Biochemist: The target is a nucleotidyltransferase domain-containing protein from Olsenella sp. YH-ols2217, possibly just one domain of it: MVLTIDRITQAVHSACRGRPVSAAFLFGSYARGEATAESDVDLRIECTGCYRFSDVLDIQEALERELGLSVDVLSKPKRLMAPEFRAALDRDERLICVTQ

The starting design is an antibody Fv: VH: QVQLVQSGGEVKKPGASVKVSCKASGYTINKISLSWVRQAPGQGLEWMGWILGKYGLTNYEQKFQGRVTMTTDTSTGTAYMELRSLTSDDTAVYYCARPLFKGGVAVFGDGMGVWGQGTTVTVSS VL: DIQLTQSPDSLAVSLGERATINCKSSQSLKLEGMEDDVLAWYQQKPGQPPKLLIYWATTRASGVPDRFSGSGSGTDFTLTISSLQAEDVAVYYCQQSYNDSPTFGGGTKVDIK

The two are predicted to dock like this:
């Protein structure tokens, strides 16, 4: 089943509430409008404070449980990613959640 | 259970190429980054590069740029590392390895939690 | 290019005693906005692939005995084996993954004295 971006956005907004996450971006096939039933939901998050990689795993697992699909959550700053991967993100990513 | 099983050892002459395979079971090979790491006899570990097949992306260590090609074949669940223009300095055990968690080295910084058994490549005249 | 320097190159420790291995990074391994450092520790026995012991500098991998602990932050990291056992004789490596191009430390050989 292909999820709507609105459904993904609602789940992401809920999962990020109360966490030191400043923004979430959708990328990959969902962001390009090319998702199929086998597509992962690909997300990149930005953080405003100290949190741990275990928190990122918790967000990923919560989203997988809620959405019933594979979800990949990236939290590493784009400047530290491999150049070709960063370029793909810059081309494709779409802001879907901003928190305070 | 996640496993990585590599092809058998090989003996090559200088100037030849070698292509090592790494068959994944228990997960989809292209959805998680896969690194290749080598170890010359009596030496430490040397990262060669990774492939993330889902995005069609590779990242090669500078000294191997131009000599190495990493690929995946999702129909067989197998990754390949080809190293060209071999010299005696390329004699080593070659490992494939993946992160413990998906998103991998690029995302979680969790190191390489699953390793293949290694493939010995000997380059001699 | 991030260099990791391990010390000592080798050590001999009496059975049941503490072994301490240091890893120093040429730059901080702490990601902005994260409390974790992107450093891992591996154990490698002869003829075997490396085995992940510690990740995120301090988190023990599943199935690793609690006598293994990782500590440190920023540029200075330590692997401690609180009570060395015979099966702990191995070479130990640190590894960073800060910028998607991992590098390894040179290794530390641990033997029974």
């Amino acid at each position: 089943m292909v999820l709507t971006i609105d459904r993904i956005t609602q789940a992401v907004h809920s999962a990020c509430r109360g966490r030191p996450v400043s923004a979430a971006f959708l990328f990959g096939s969902y962001a390009r409008g090319e998702a199929t039933a086998e597509s992962d939901v690909d997300l990149r998050i930005e953080c405003t404070g100290c949190y741990r990689f275990s928190d990122v795993l918790d967000i990923q697992e919560a989203l997988e449980r809620e959405l019933g699909l594979s979800v990949d959550v990236l939290s590493k700053p784009k400047r530290l990613m491999a150049p070709e991967f960063r370029a793909a993100l810059d081309r494709d990513e779409r802001l879907i959640c901003v928190t305070q | 259970q996640v496993q990585l099983v590599q092809s058998g050892g090989e003996v090559k002459k200088p100037g030849a190429s070698v292509k090592v395979s790494c068959k994944a079971s228990g997960y989809t090979i292209n959805k998680i980054s896969l690194s290749w790491v080598r170890q010359a006899p009596g030496q430490g570990l040397e990262w060669m590069g990774w492939i993330l097949g889902k995005y069609g992306l590779t990242n090669y260590e500078q000294k191997f740029q131009g000599r190495v090609t990493m690929t995946t074949d999702t129909s067989t669940g197998t990754a390949y590392m080809e190293l060209r223009s071999l010299t005696s300095d390329d004699t080593a055990v070659y490992y494939c390895a993946r992160p413990l968690f998906k998103g991998g080295v690029a995302v979680f910084g969790d190191g390489m939690g699953v390793w293949g058994q290694g493939t010995t490549v000997t380059v001699s005249s | 290019d991030i260099q990791l320097t391990q010390s000592p190159d080798s050590l001999a420790v009496s059975l049941g005693e503490r072994a301490t291995i240091n890893c120093k990074s040429s730059q901080s391994l702490k990601l902005e906005g994260m409390e974790d450092d992107v450093l891992a520790w591996y154990q490698q026995k002869p003829g075997q692939p490396p085995k992940l012991l510690i990740y995120w500098a301090t988190t023990r991998a599943s199935g690793v005995p609690d006598r293994f602990s990782g500590s440190g932050s920023g540029t200075d990291f330590t692997l401690t084996i609180s009570s060395l056992q015979a099966e702990d004789v191995a070479v130990y490596y640190c590894q960073q993954s800060y910028n998607d191009s991992p590098t390894f430390g040179g290794g530390t050989k641990v033997d029974i004295k």

How does it sit?

Structural biologist: Numbering each chain sequentially, light-chain CDR1 gathers around target Tyr51, Arg52 and Phe53, while light-chain CDR3 meets Lys76 and Leu80 to Ala82. The heavy chain covers target Phe27, Leu57 and Phe85 and pairs lysines with Asp40, Asp42, Glu64 and Asp72.

These structures are computed, and every effect on binding is a prediction from how a model rates the interface, not a measurement. Each step is compared with the best design so far, the reference, and only favored changes carry forward.

Biochemist: Light-chain Ser97 hydrogen-bonds through its backbone to target Lys76. What does Ser97Ile do?

Structural biologist: The calculation has no preference. Isoleucine keeps the bond, which needs no particular side chain.

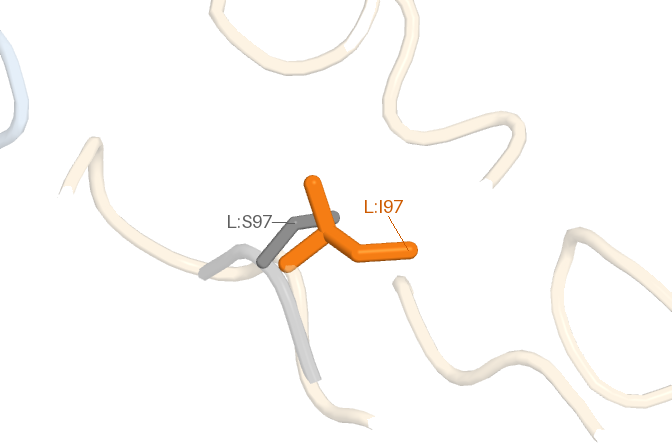
Light-chain Ser97Ile, with the old side chain gray and the new one orange; target residues, blue in close-ups, are too distant to appear here. Each close-up shows one of several predicted models, with close polar atoms joined by dashes; the text goes by what most predictions agree on, which may be fewer bonds.

Biochemist: Light-chain Asp36 lies against target Arg52 and Phe53, salt-bridging the arginine and hydrogen-bonding to the phenylalanine's backbone. And Asp36Glu?

Structural biologist: It comes out about even. Glutamate keeps the packing and hydrogen bond but loses the salt bridge, which therefore seems dispensable.

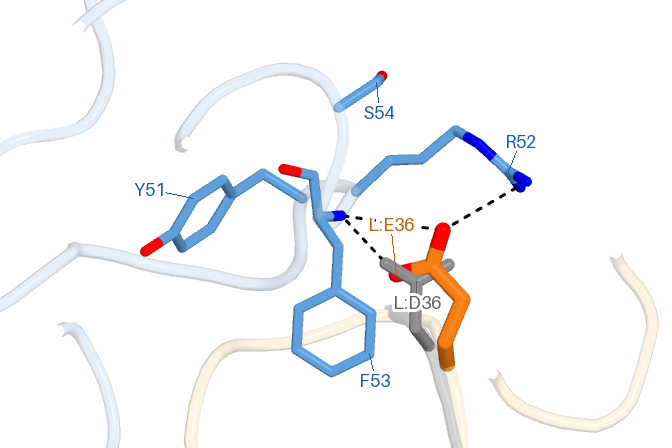
Light-chain Asp36Glu beside target Tyr51, Arg52, Phe53 and Ser54.

Biochemist: What about light-chain Trp56Tyr/Asp100Ser? Trp56 covers target Phe53, Ser54 and Leu57; Asp100 salt-bridges Lys76 and contacts Met81 and Ala82.

Structural biologist: The pair is neither favored nor disfavored. Tyrosine retains only Phe53, while serine hydrogen-bonds to Lys76 and the Leu80 backbone. Heavy-chain Phe101 now reaches Phe53, perhaps offsetting lost light-chain contacts.

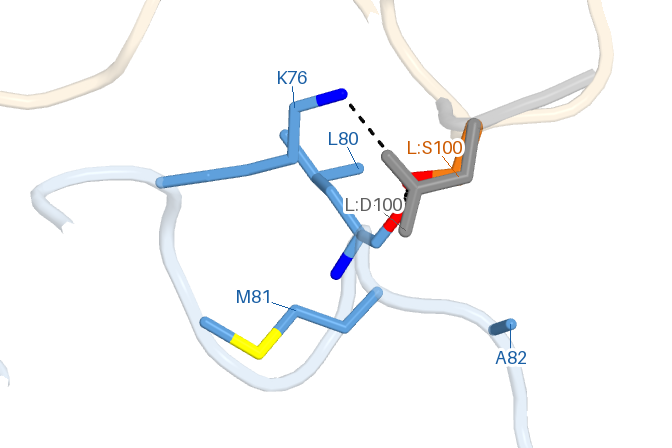
Light-chain Asp100Ser near target Lys76, Leu80, Met81 and Ala82.

Biochemist: Light-chain Glu35 runs along target Cys50, Tyr51 and Arg52. Does Glu35Asp matter?

Structural biologist: Not appreciably, by the calculation. The shorter acid stops packing against Tyr51 but preserves their backbone-to-backbone hydrogen bond, which may count for more.

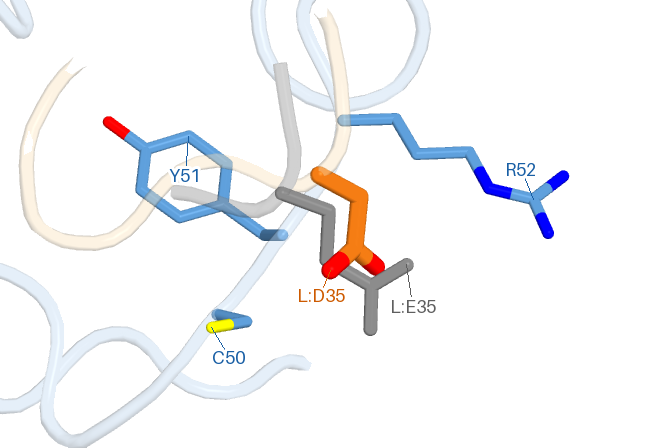
Light-chain Glu35Asp with target Cys50, Tyr51 and Arg52.

Biochemist: Take heavy-chain Leu57Glu with light-chain Glu32Trp. The leucine rests on target Glu84 and Phe85, and Glu32 pairs with Arg79.

Structural biologist: The calculation disfavors this step. The new glutamate touches Ala82 and Phe85, tryptophan only grazes Arg79, and light-chain backbone bonds to Lys76 disappear. Placing charge against an aromatic ring could be costly, as could losing the salt bridge.

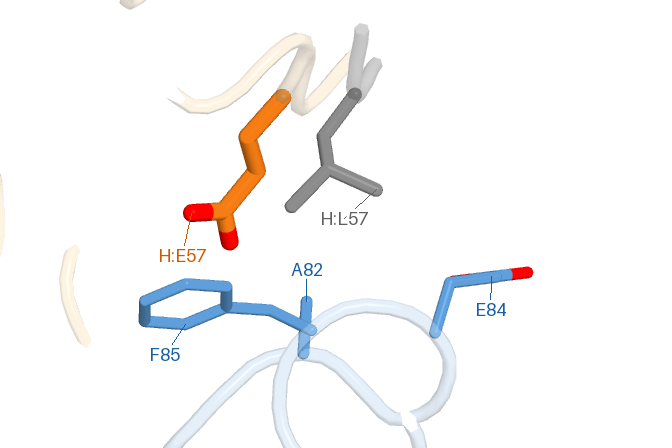
Heavy-chain Leu57Glu near target Ala82, Glu84 and Phe85.

Biochemist: Heavy-chain Phe101 leans on target Leu57. How does Phe101Leu fare?

Structural biologist: About as well as the reference. Leucine hardly reaches Leu57, suggesting that this contact contributes little.

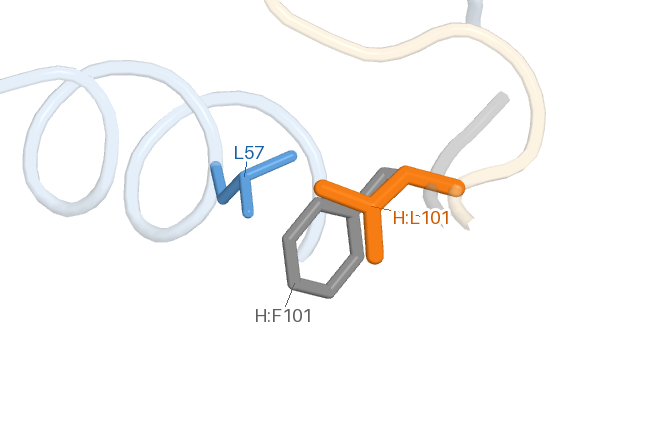
Heavy-chain Phe101Leu beside target Leu57.

Biochemist: And heavy-chain Lys102Arg/Val107Ala? Lys102 salt-bridges target Glu64 and Asp72 and hydrogen-bonds to Ser70; Val107 touches Leu74.

Structural biologist: The calculation is indifferent. Arginine keeps those salt bridges and adds Asp40, while alanine largely withdraws from Leu74. Either positive side chain appears to suit this acidic patch.

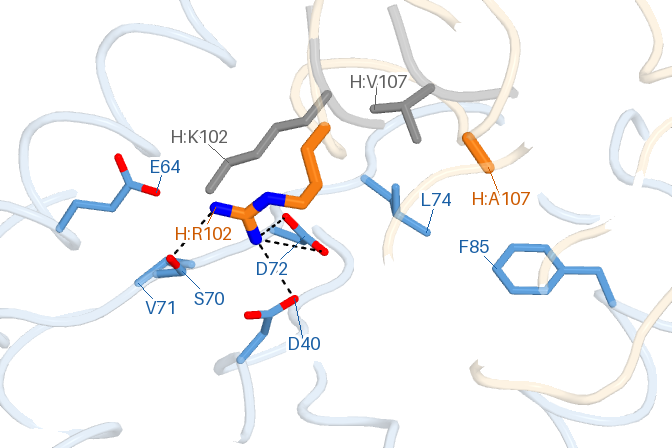
Heavy-chain Lys102Arg/Val107Ala with target Asp40, Glu64, Asp72 and Leu74.

Biochemist: Suppose heavy-chain Phe101Val, at the target Leu57 contact, accompanies light-chain Asp36Ser, at Arg52 and Phe53.

Structural biologist: That combination is disfavored. Valine still meets Leu57, but serine only brushes Tyr51 to Phe53, and neighboring light-chain residues lose contacts with Tyr51. A loosened CDR1 is the likelier cause, though neither change is isolated.

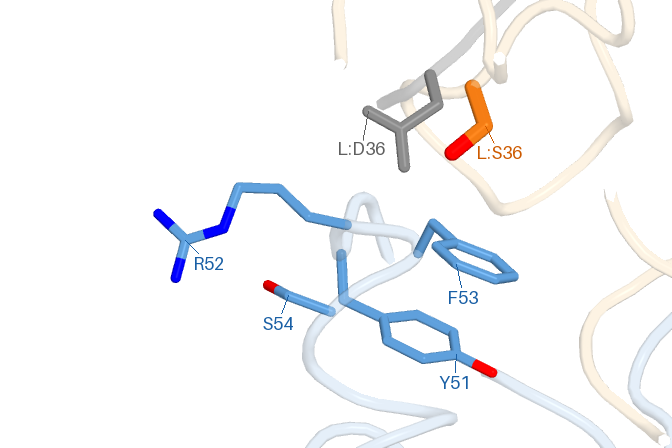
Light-chain Asp36Ser near target Tyr51, Arg52, Phe53 and Ser54.

Biochemist: What of heavy-chain Val105Gly with light-chain Leu31Tyr? Val105 skims target Lys76, and Leu31 sits on Phe53.

Structural biologist: Favored by the calculation, this pair becomes the reference. Tyrosine spans Phe53, Lys76, Pro77 and Leu80, while glycine makes little contact. Polar contacts around Lys76 and Arg79 rearrange, and light-chain Glu32 loses its salt bridge. The ring's broader coverage plausibly helps, although glycine may contribute too.

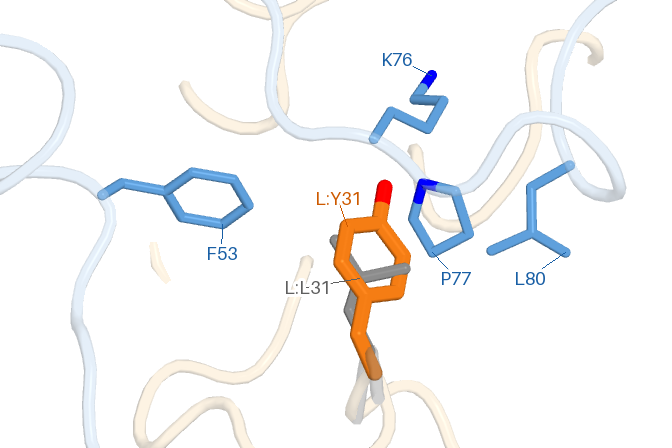
Light-chain Leu31Tyr among target Phe53, Lys76, Pro77 and Leu80.

Biochemist: Light-chain Gly33 now shares a backbone bond with target Cys50, and Asp100 contacts Lys76 and Leu80 to Ala82. What follows from Gly33Lys/Asp100Glu?

Structural biologist: No clear shift in the calculation. Lysine engages Tyr51 and the Cys47 backbone; glutamate keeps the Lys76 salt bridge but loses the Leu80 bond. Gains and losses may cancel.

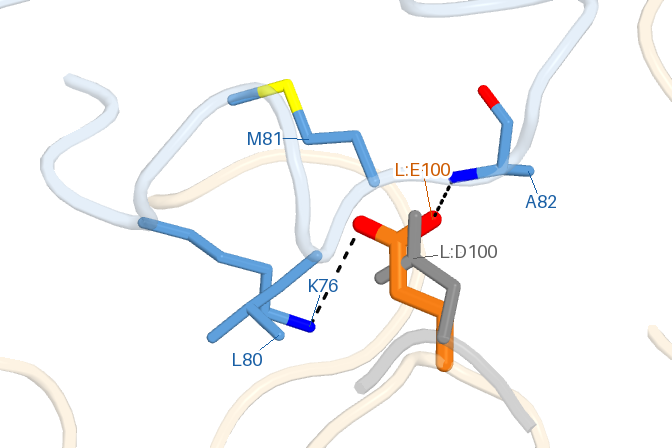
Light-chain Asp100Glu with target Lys76, Leu80, Met81 and Ala82.

Biochemist: And light-chain Ser97Asp/Asn99Met? Ser97 is only just touching target Lys76, and Asn99 lies on Leu80.

Structural biologist: The calculation disfavors them. Aspartate finds no salt bridge, and methionine simply stays on Leu80. Nearby hydrogen bonds to Lys76, Arg79 and Leu80 are lost while others form, so the cause is unclear.

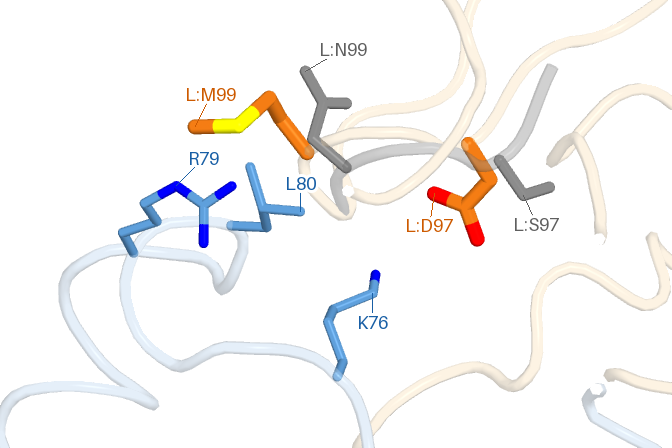
Light-chain Ser97Asp/Asn99Met near target Lys76, Arg79 and Leu80.

Biochemist: Consider heavy-chain Tyr55Ile/Leu57Arg. Tyr55 meets target Phe27 and Phe85 and hydrogen-bonds to Asp42; Leu57 covers Glu84 and Phe85.

Structural biologist: This step is disfavored. Isoleucine keeps only Phe85, while arginine leaves that ring and approaches the like charge of target Arg91. Lost packing, the missing hydroxyl and repulsion could all contribute.

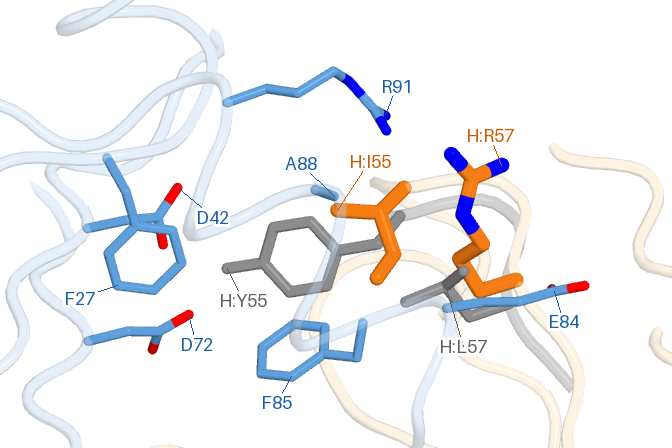
Heavy-chain Tyr55Ile/Leu57Arg with target Phe27, Asp42, Glu84, Phe85 and Arg91.

Biochemist: Light-chain Val38 touches target Phe53. What about Val38Ile?

Structural biologist: The calculation rates them alike. Isoleucine meets the same ring, and its extra carbon finds no new partner.

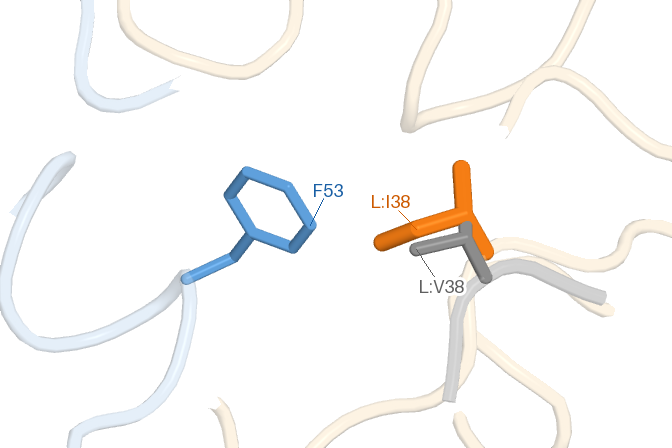
Light-chain Val38Ile beside target Phe53.

Biochemist: Heavy-chain Gly104 grazes target Val73 and Leu74, and light-chain Asn99 rests on Leu80. How does Gly104Val/Asn99Thr compare?

Structural biologist: It draws level with the reference. Valine gains Phe53, Leu57 and a backbone bond with Ser75; threonine trades Leu80 for a backbone bond to Lys76. Added contacts need not bring a predicted gain.

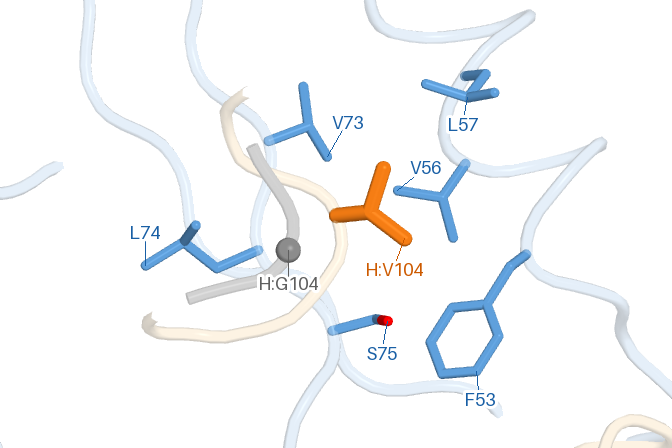
Heavy-chain Gly104Val near target Phe53, Leu57, Val73 and Ser75.

Biochemist: What about heavy-chain Val107Ser with light-chain Met34Leu? Val107's backbone bonds to target Lys76, and Met34 lies over Tyr51 and Phe53.

Structural biologist: The calculation favors the pair, and both carry forward. Serine has no lasting target contact, leucine adds Arg52, and heavy-chain Phe108 gains Val56. Closer packing in either loop might explain it.

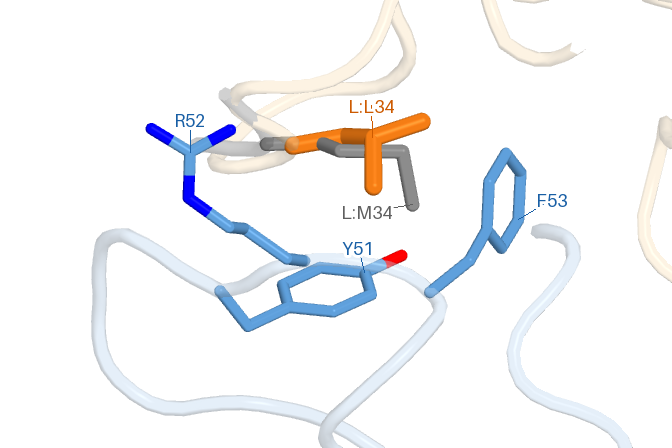
Light-chain Met34Leu against target Tyr51, Arg52 and Phe53.

Biochemist: Heavy-chain Lys31 salt-bridges target Asp40 and hydrogen-bonds to the Glu38 backbone. And Lys31Tyr?

Structural biologist: Neither is preferred. Tyrosine keeps only the Glu38 bond, so this salt bridge looks expendable.

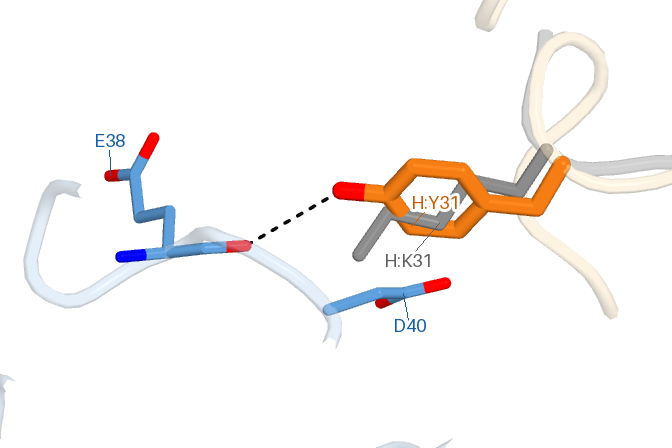
Heavy-chain Lys31Tyr near target Glu38 and Asp40.

Biochemist: Heavy-chain Gly103 scarcely reaches target Asp72, and Gly105 has no settled partner. What does Gly103Phe/Gly105Trp do?

Structural biologist: It is disfavored by the calculation. Phenylalanine reaches Gln60 and tryptophan meets Leu74 and Phe85, but heavy-chain Tyr55 stops packing on Asp42 and Phe108 leaves target Leu57. The bulky rings may disturb their neighbors or restrict the loop's shape.

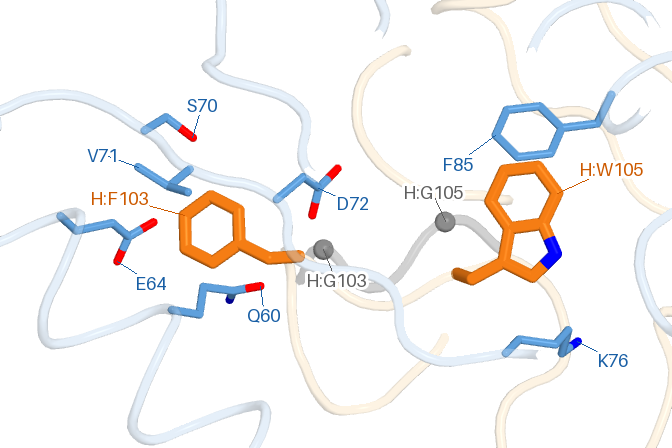
Heavy-chain Gly103Phe/Gly105Trp with target Gln60, Asp72 and Phe85.

Biochemist: Light-chain Ser101 makes no consistent target contact. How about Ser101Phe?

Structural biologist: The calculation favors it, making this the reference. The ring settles on Pro83, and heavy-chain Lys102 and Gly104 gain backbone bonds to target Gln60 and Val73. Aromatic rings pack well against proline, which probably helps seat the Fv.

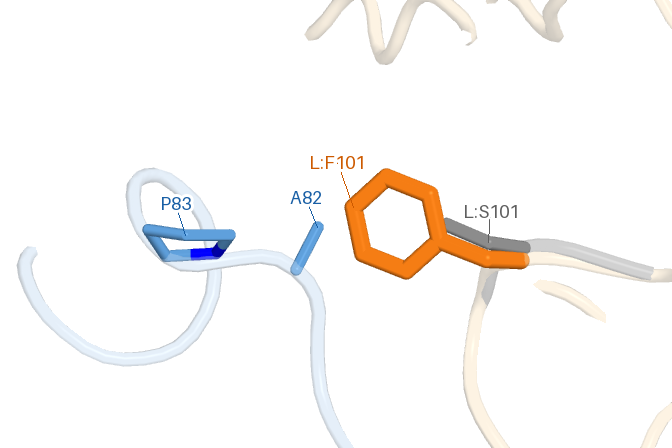
Light-chain Ser101Phe beside target Ala82 and Pro83.

Biochemist: Which design is best overall?

Structural biologist: The one combining heavy-chain Val105Gly/Val107Ser with light-chain Leu31Tyr/Met34Leu/Ser101Phe. The calculation strongly favors it over the start and is confident in its interface: VH: QVQLVQSGGEVKKPGASVKVSCKASGYTINKISLSWVRQAPGQGLEWMGWILGKYGLTNYEQKFQGRVTMTTDTSTGTAYMELRSLTSDDTAVYYCARPLFKGGGASFGDGMGVWGQGTTVTVSS VL: DIQLTQSPDSLAVSLGERATINCKSSQSLKYEGLEDDVLAWYQQKPGQPPKLLIYWATTRASGVPDRFSGSGSGTDFTLTISSLQAEDVAVYYCQQSYNDFPTFGGGTKVDIK

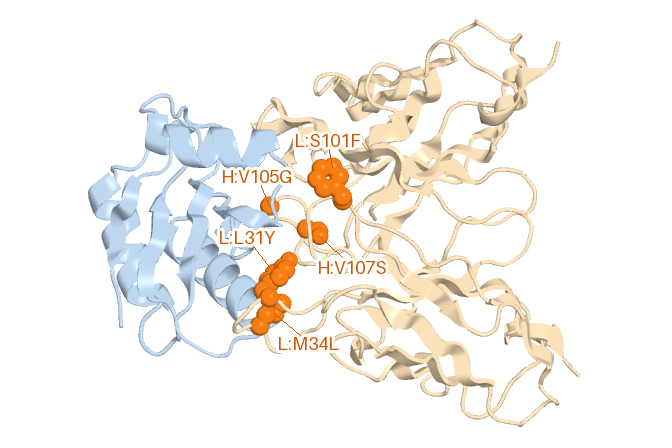
The final complex, with the target pale blue, the binder pale orange and side chains differing from the start as orange spheres.

Biochemist: So what does this target want?

Structural biologist: The predictions favor broad hydrophobic coverage. Target Phe53 is surrounded by light-chain Tyr31, Leu34, Val38 and Trp56 and heavy-chain Phe108, with Tyr31 also reaching Pro77 and Leu80. Target Pro83 suits an aromatic at light-chain 101, the only gain traced to a single change. Around target Phe85, the predictions favor keeping heavy-chain Tyr55 and Leu57.

The target's acidic patch is met by heavy-chain Lys54 and by lysine or arginine at 102. Light-chain 36 accepts either acid beside target Arg52, and light-chain Asp100 pairs with Lys76, although several individual salt bridges appear dispensable.

The patterns to avoid all come from paired changes, so they remain tentative: charge at heavy-chain 57, losing the tyrosine at heavy-chain 55, serine at light-chain 36, light-chain Ser97Asp/Asn99Met, and bulky rings replacing the glycines at heavy-chain 103 and 105.